Side-chain swaps in a nanobody against SH3 domain-binding glutamic acid-rich-like protein

The target is SH3 domain-binding glutamic acid-rich-like protein: MVIKVYIASSTGYIAIKKHQQAVVSFLEANRISFQEVDITMLEEQRQWMYRNIPKDKQPEKGNPPPPQIFNDDHYCGDYEDFFQSKEDNTVFAFLGLSERF

The starting nanobody, numbered sequentially along its chain, is: QVQLVESGGGLVQAGGSLRLSCAASRYIPGIYRMAWFRRAPGKEREFVAAINWDSGITYYADSVKGRFTISRDHAKNTVSLQMNSLRPEDTAVYYCAIETSEIIRGTRVKDFYWGQGTRVTVSA

This is the structural model for those sequences.
Amino acid sequence: MVIKVYIASSTGYIAIKKHQQAVVSFLEANRISFQEVDITMLEEQRQWMYRNIPKDKQPEKGNPPPPQIFNDDHYCGDYEDFFQSKEDNTVFAFLGLSERF
Amino acid sequence: QVQLVESGGGLVQAGGSLRLSCAASRYIPGIYRMAWFRRAPGKEREFVAAINWDSGITYYADSVKGRFTISRDHAKNTVSLQMNSLRPEDTAVYYCAIETSEIIRGTRVKDFYWGQGTRVTVSA
């Protein structure tokens, strides 16, 4: 199982930067192993991400914004889904992980 | 697979000292930070001390500052925790943790390794 967080390192949008930091900081604080995949630099990874986000989670216009969270090939969600899982105290289930250590 | 092995735990009287040590079973590339955590009976795991692998900058929980000293040995890839002036409230299972960070083909890979823990009991 590998948690992957797709991020854009050169985004000009402060909200996206904050959302990315919130996800990454949470994983670090809970000592959850992960990969930070920079879609700015990794064209093939960016295209894989777009193909593997469920269609009902894709925006009507444009591309789904980072961060996007996967566990292996399983889509977990975007920042709003992550935030809601923390509010509901279901974040480990959201990530597809066992209860924390 | 990598295993972290703690040693040095045991029973000691209040005011005494113990030195914990932690070693990995094999080479771990990309070590960024090594740390100690502890879990007292009935409580959640809490941070004790950490050391940045390259810079040597240390961090301590307020409850242990001035009494505990974390150190690392680059040649042996080990981290140690010198615990002085021990108190009964220091009684816990102590866990070694290693945080790694590597960039592999443009992806930052962060891993966290945990030991099985070593018990420290401080009697009044």

All structures and binding effects here are computed rather than measured, and may be mistaken.

With the CDR3 swaps D111->L and F112->D, the predicted interface is likely far worse than that of the starting design. Originally, D111 hydrogen-bonds to target S33, while F112 rests against target R31, I32 and S33. The variant cannot be placed reliably, perhaps because a carboxylate replaces a well-packed ring, though either swap could be responsible.

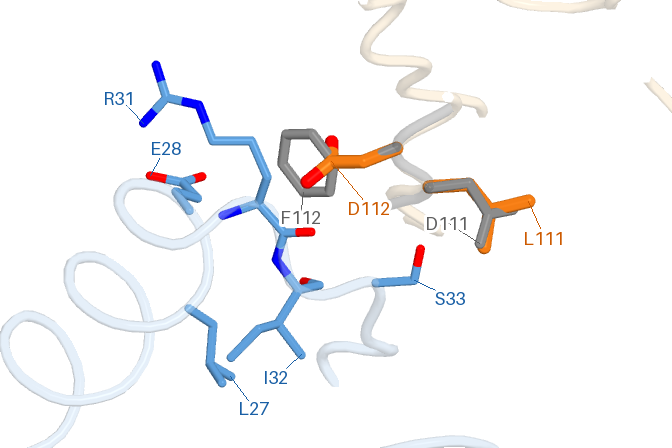
D111->L and F112->D near target R31, I32 and S33, with old side chains gray, new ones orange and target residues blue. The close-ups each come from a single predicted structure, whose polar contacts are dashed; the text counts only contacts that most of the models share.

The R108->N and K110->R variant's predicted engagement with the target fades sharply, leaving no dependable pose. In the starting design, R108 and K110 pair backbone to backbone with target strand residues E36 and F34, and K110 forms a salt bridge with target E28. Retaining positive charge at 110 appears insufficient.

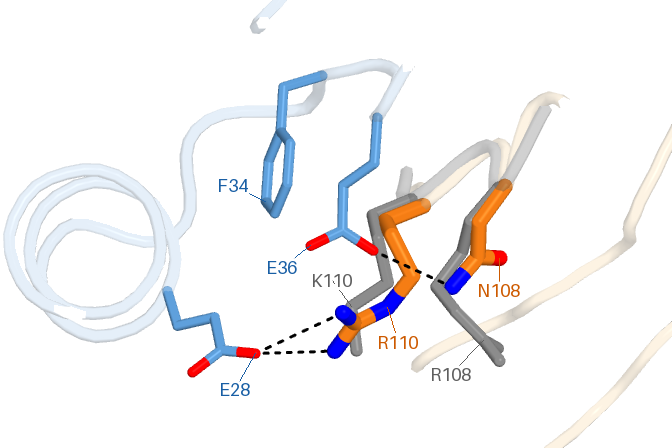
R108->N and K110->R with target E28, F34 and E36.

I103->Y and V109->T may render the binder more potent, the prediction suggests, and this variant becomes the working design. Y103 grazes target M41, whereas isoleucine had no consistent partner, and T109 lies against target Q35 like the similarly shaped valine. Binder G106 gains a backbone hydrogen bond with target D38, while binder T107 leaves target V37. The longer backbone pairing may explain the shared gain.

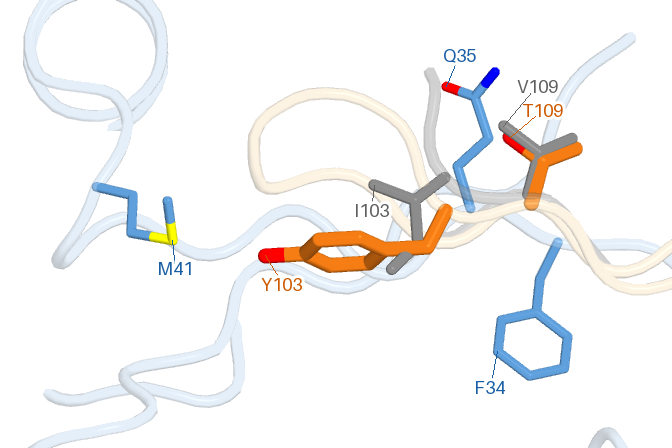
I103->Y and V109->T with target F34, Q35 and M41.

For G106->I and T109->D, the modelled interface is likely much poorer than the working design's, and its geometry is uncertain. Branched isoleucine may resist the conformation that lets G106 bond to target D38, while aspartate may fit against target Q35 less well than threonine.

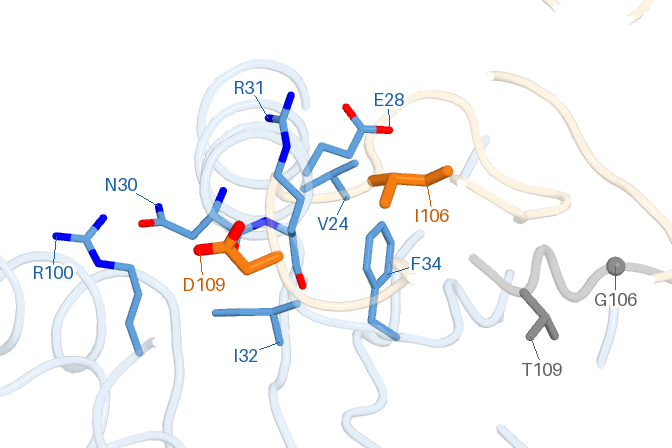
G106->I and T109->D with target residues including E28, R31 and F34.

The R105->N and T107->I variant's computed engagement likely intensifies, and both swaps are kept. T107 meets only target Q35, but I107 also reaches target V37 and L42, a nonpolar patch that plausibly suits a larger hydrocarbon side chain. Position 105 stays peripheral, with arginine brushing target L42 and asparagine brushing M41 as well. Neither swap is tested alone.

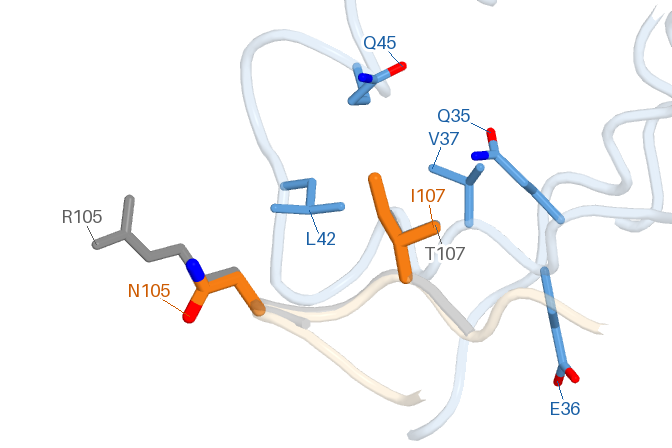
R105->N and T107->I near target Q35, V37 and L42.

T109->N and K110->N are predicted to render the binder far less potent than the working design. No trustworthy pose emerges. Asparagine is too short to mimic K110 and lacks its charge for target E28, and the packing of T109 against target Q35 may suffer too.

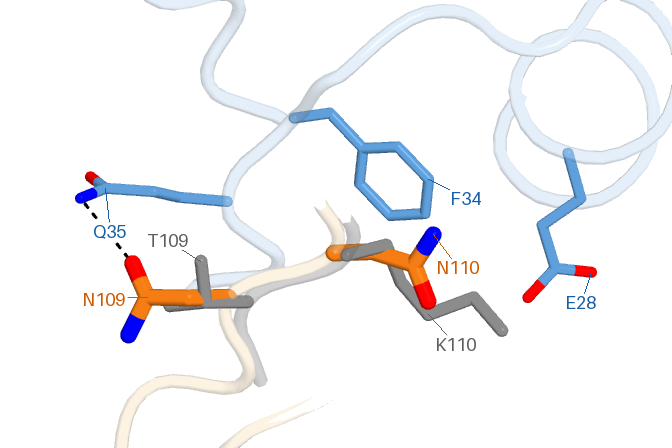
T109->N and K110->N with target E28, F34 and Q35.

In the next round, R108->G and K110->F give an interface expected to be far worse, with no clear placement. Glycine may loosen the backbone paired with target E36, and phenylalanine cannot replace the salt bridge to target E28.

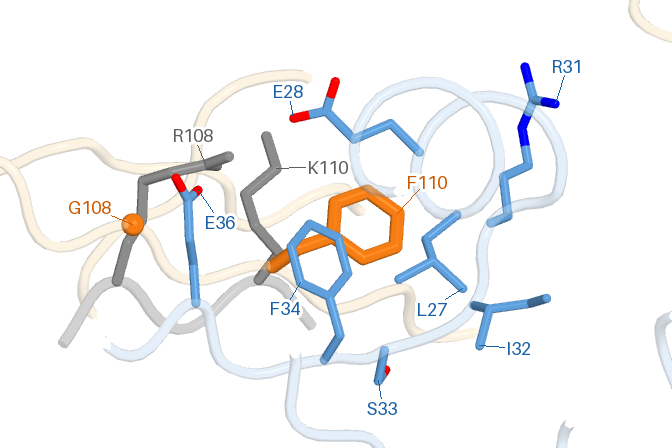
R108->G and K110->F near target E28, F34 and E36.

With I107->R and K110->L, modelled engagement likely falls steeply, and the new contacts cannot be established. Arginine would bring charge to target V37 and L42, where isoleucine sits, while leucine would remove the charge facing target E28. Both sites plausibly become mismatched.

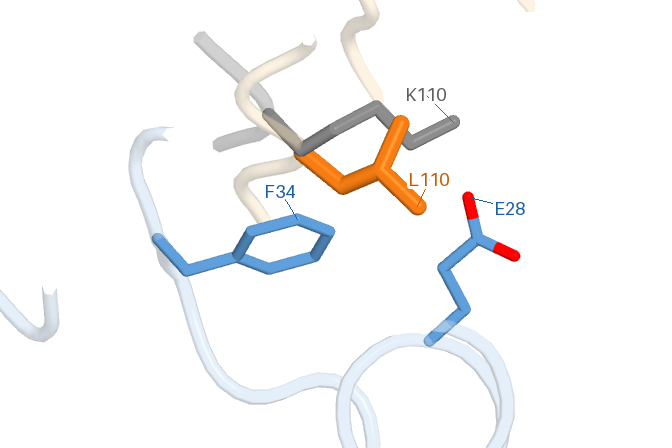
K110->L with target E28 and F34.

R108->K and K110->R may leave the binder much less potent, according to the prediction. Both positions keep their backbone bonds, K108 adds packing against target E36, and R110 preserves the salt bridge to target E28. Binder G106 loses its bond to target D38, but the contacts hardly explain so large a decline.

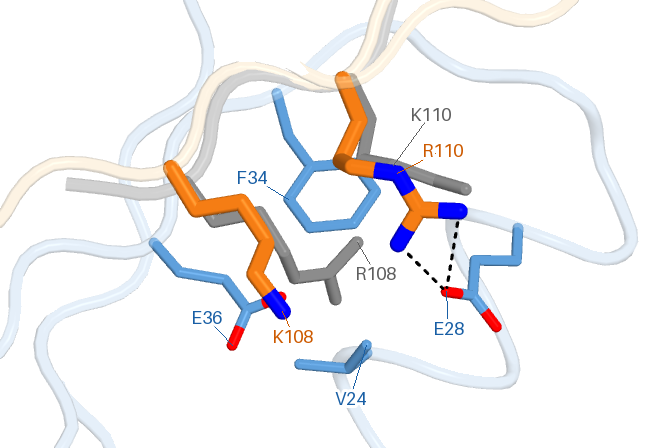
R108->K and K110->R near target E28, F34 and E36.

The computed interface for R108->Y and F112->L is likely far inferior to the working design's, and the pose is unresolved. Leucine may not cover the surface that F112 spans across target E28, R31, I32 and S33. Tyrosine could in principle keep R108's backbone bond to target E36, so its role is unclear.

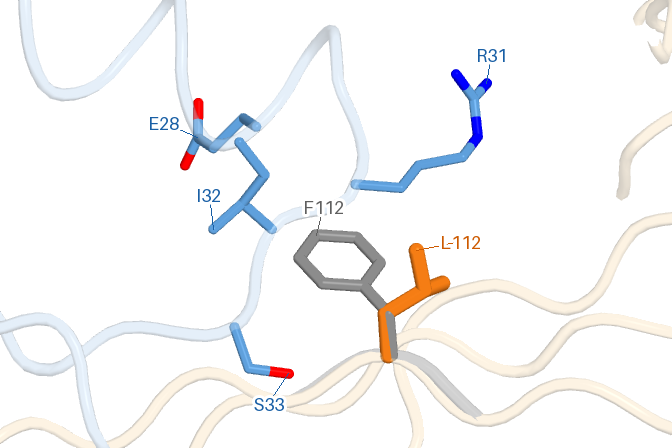
F112->L with target E28, R31, I32 and S33.

The Y103->W and R108->Y variant's engagement is expected to weaken greatly, without a credible bound arrangement. Beforehand, Y103 only skims target M41 and R108 holds target E36 through its backbone. Larger rings might disturb the loop, but these contacts offer no firm explanation.

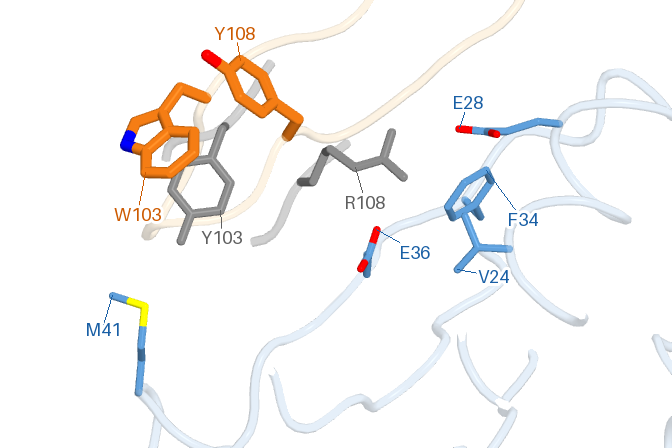
Y103->W and R108->Y with target residues including E36 and M41.

R108->Y and K110->W are predicted to make the binder far less potent. It adopts a different pose, in which these residues no longer pair with target E36 and F34. Y108 instead meets target Y13, and W110 lies among target residues including I16, I39, P65 and P66. This new packing apparently cannot compensate for the original strand pairing and salt bridge.

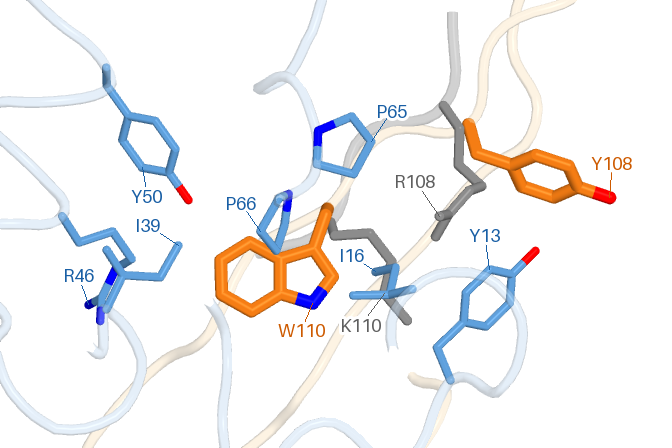
R108->Y and K110->W with target residues including Y13, I16, I39 and P65.

For K110->G and D111->N, the predicted interface is likely much worse, and no position on the target is well supported. Glycine removes the side chain that lies along target F34 and pairs with target E28. Asparagine might preserve D111's hydrogen bond to target S33, but the effects cannot be separated.

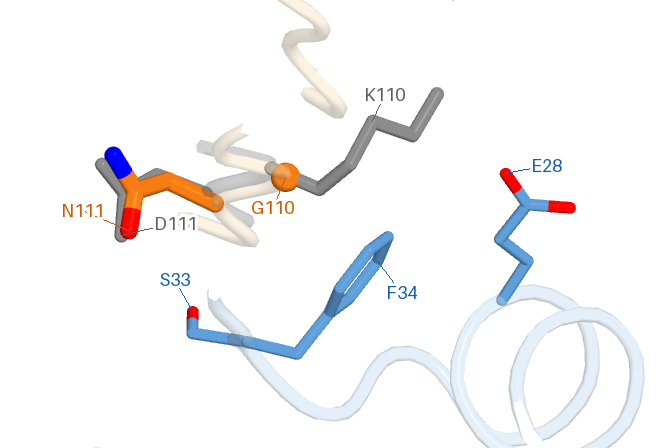
K110->G and D111->N with target E28, S33 and F34.

The E99->D and D111->Y variant's modelled engagement likely strengthens, and both swaps enter the working design. E99 has no lasting target contact, whereas the shorter D99 forms a salt bridge with target R31, suggesting a better-placed charge. Y111 trades a hydrogen bond to target S33 for packing against it. Binder F112 also reaches target F34, and the backbone of binder Y113 hydrogen-bonds to target R31.

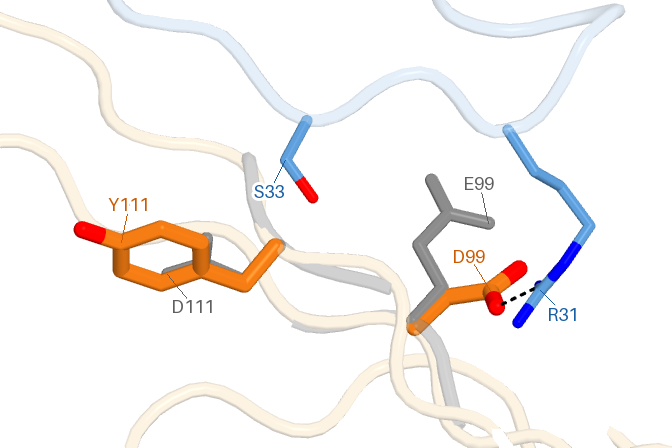
E99->D and D111->Y with target R31 and S33.

T100->S and Y111->D are expected to leave the binder about equally potent, so the working design stands. Neither residue at 100 contacts the target consistently. D111 restores the hydrogen bond to target S33, while binder K110 loses its packing against target E28. Position 111 thus seems to accept either residue, hinting that D99 matters more in the preceding gain.

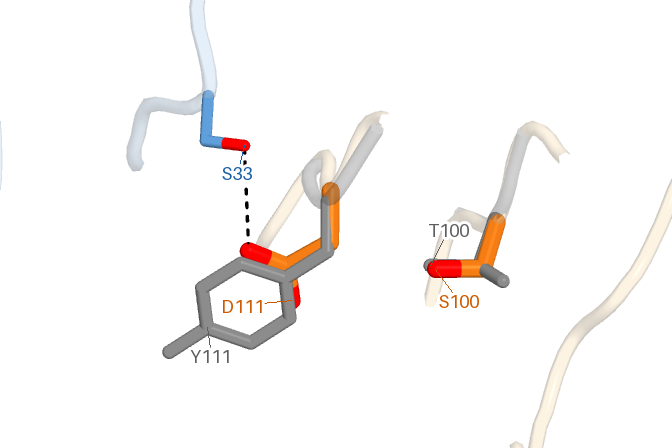
T100->S and Y111->D with target S33.

With A97->V and F112->T, the computed interface is likely far worse than the working design's. Alanine and valine at 97 both merely brush target R31. T112 keeps its backbone bond to target S33 and its contact with R31, but loses the ring's packing against target I32, S33 and F34. Target R31 also loses its bond to binder Y113 and lies near the like-charged binder R33. Losing the ring is a plausible cause, though it is not isolated.

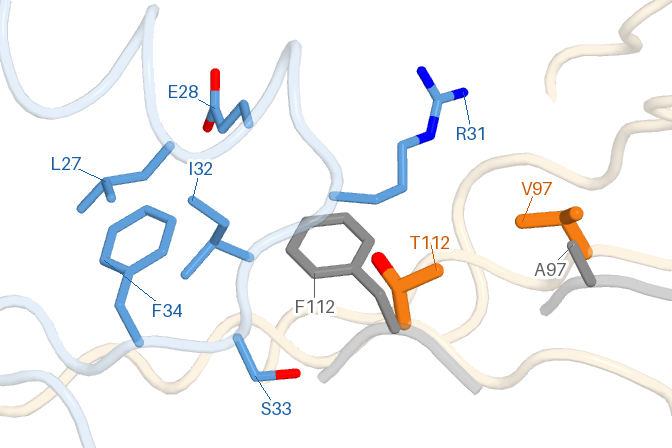
A97->V and F112->T near target R31, I32, S33 and F34.

The best design overall, predicted to be far better than the start, carries E99->D, I103->Y, R105->N, T107->I, V109->T and D111->Y: QVQLVESGGGLVQAGGSLRLSCAASRYIPGIYRMAWFRRAPGKEREFVAAINWDSGITYYADSVKGRFTISRDHAKNTVSLQMNSLRPEDTAVYYCAIDTSEYINGIRTKYFYWGQGTRVTVSA

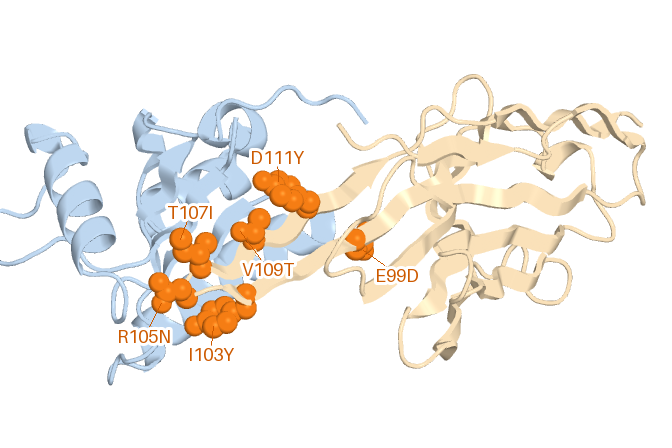
The final complex, with the target pale blue, the binder pale orange and side chains changed from the start as orange spheres.

The predictions favor a CDR3 that runs along the target's strand, with binder G106, R108 and K110 bonding to the backbones of target D38, E36 and F34. Along it, they favor a hydrophobic side chain at 107 for target V37 and L42, a small branched one at 109 for target Q35, lysine at 110 for target E28, and phenylalanine at 112 across target R31 to F34. Target R31 appears best served by a short acid at 99, supported by the binder's Y113 backbone and framework rings F37 and W114. Position 111 can be aspartate or tyrosine.

The predictions disfavor replacing binder R108, K110 or F112, even conservatively, and adding bulk at 106 or charge at 107 or 109. Because every swap comes with a partner, these cautions are firmest for positions 108, 110 and 112, where different pairings repeatedly fare poorly.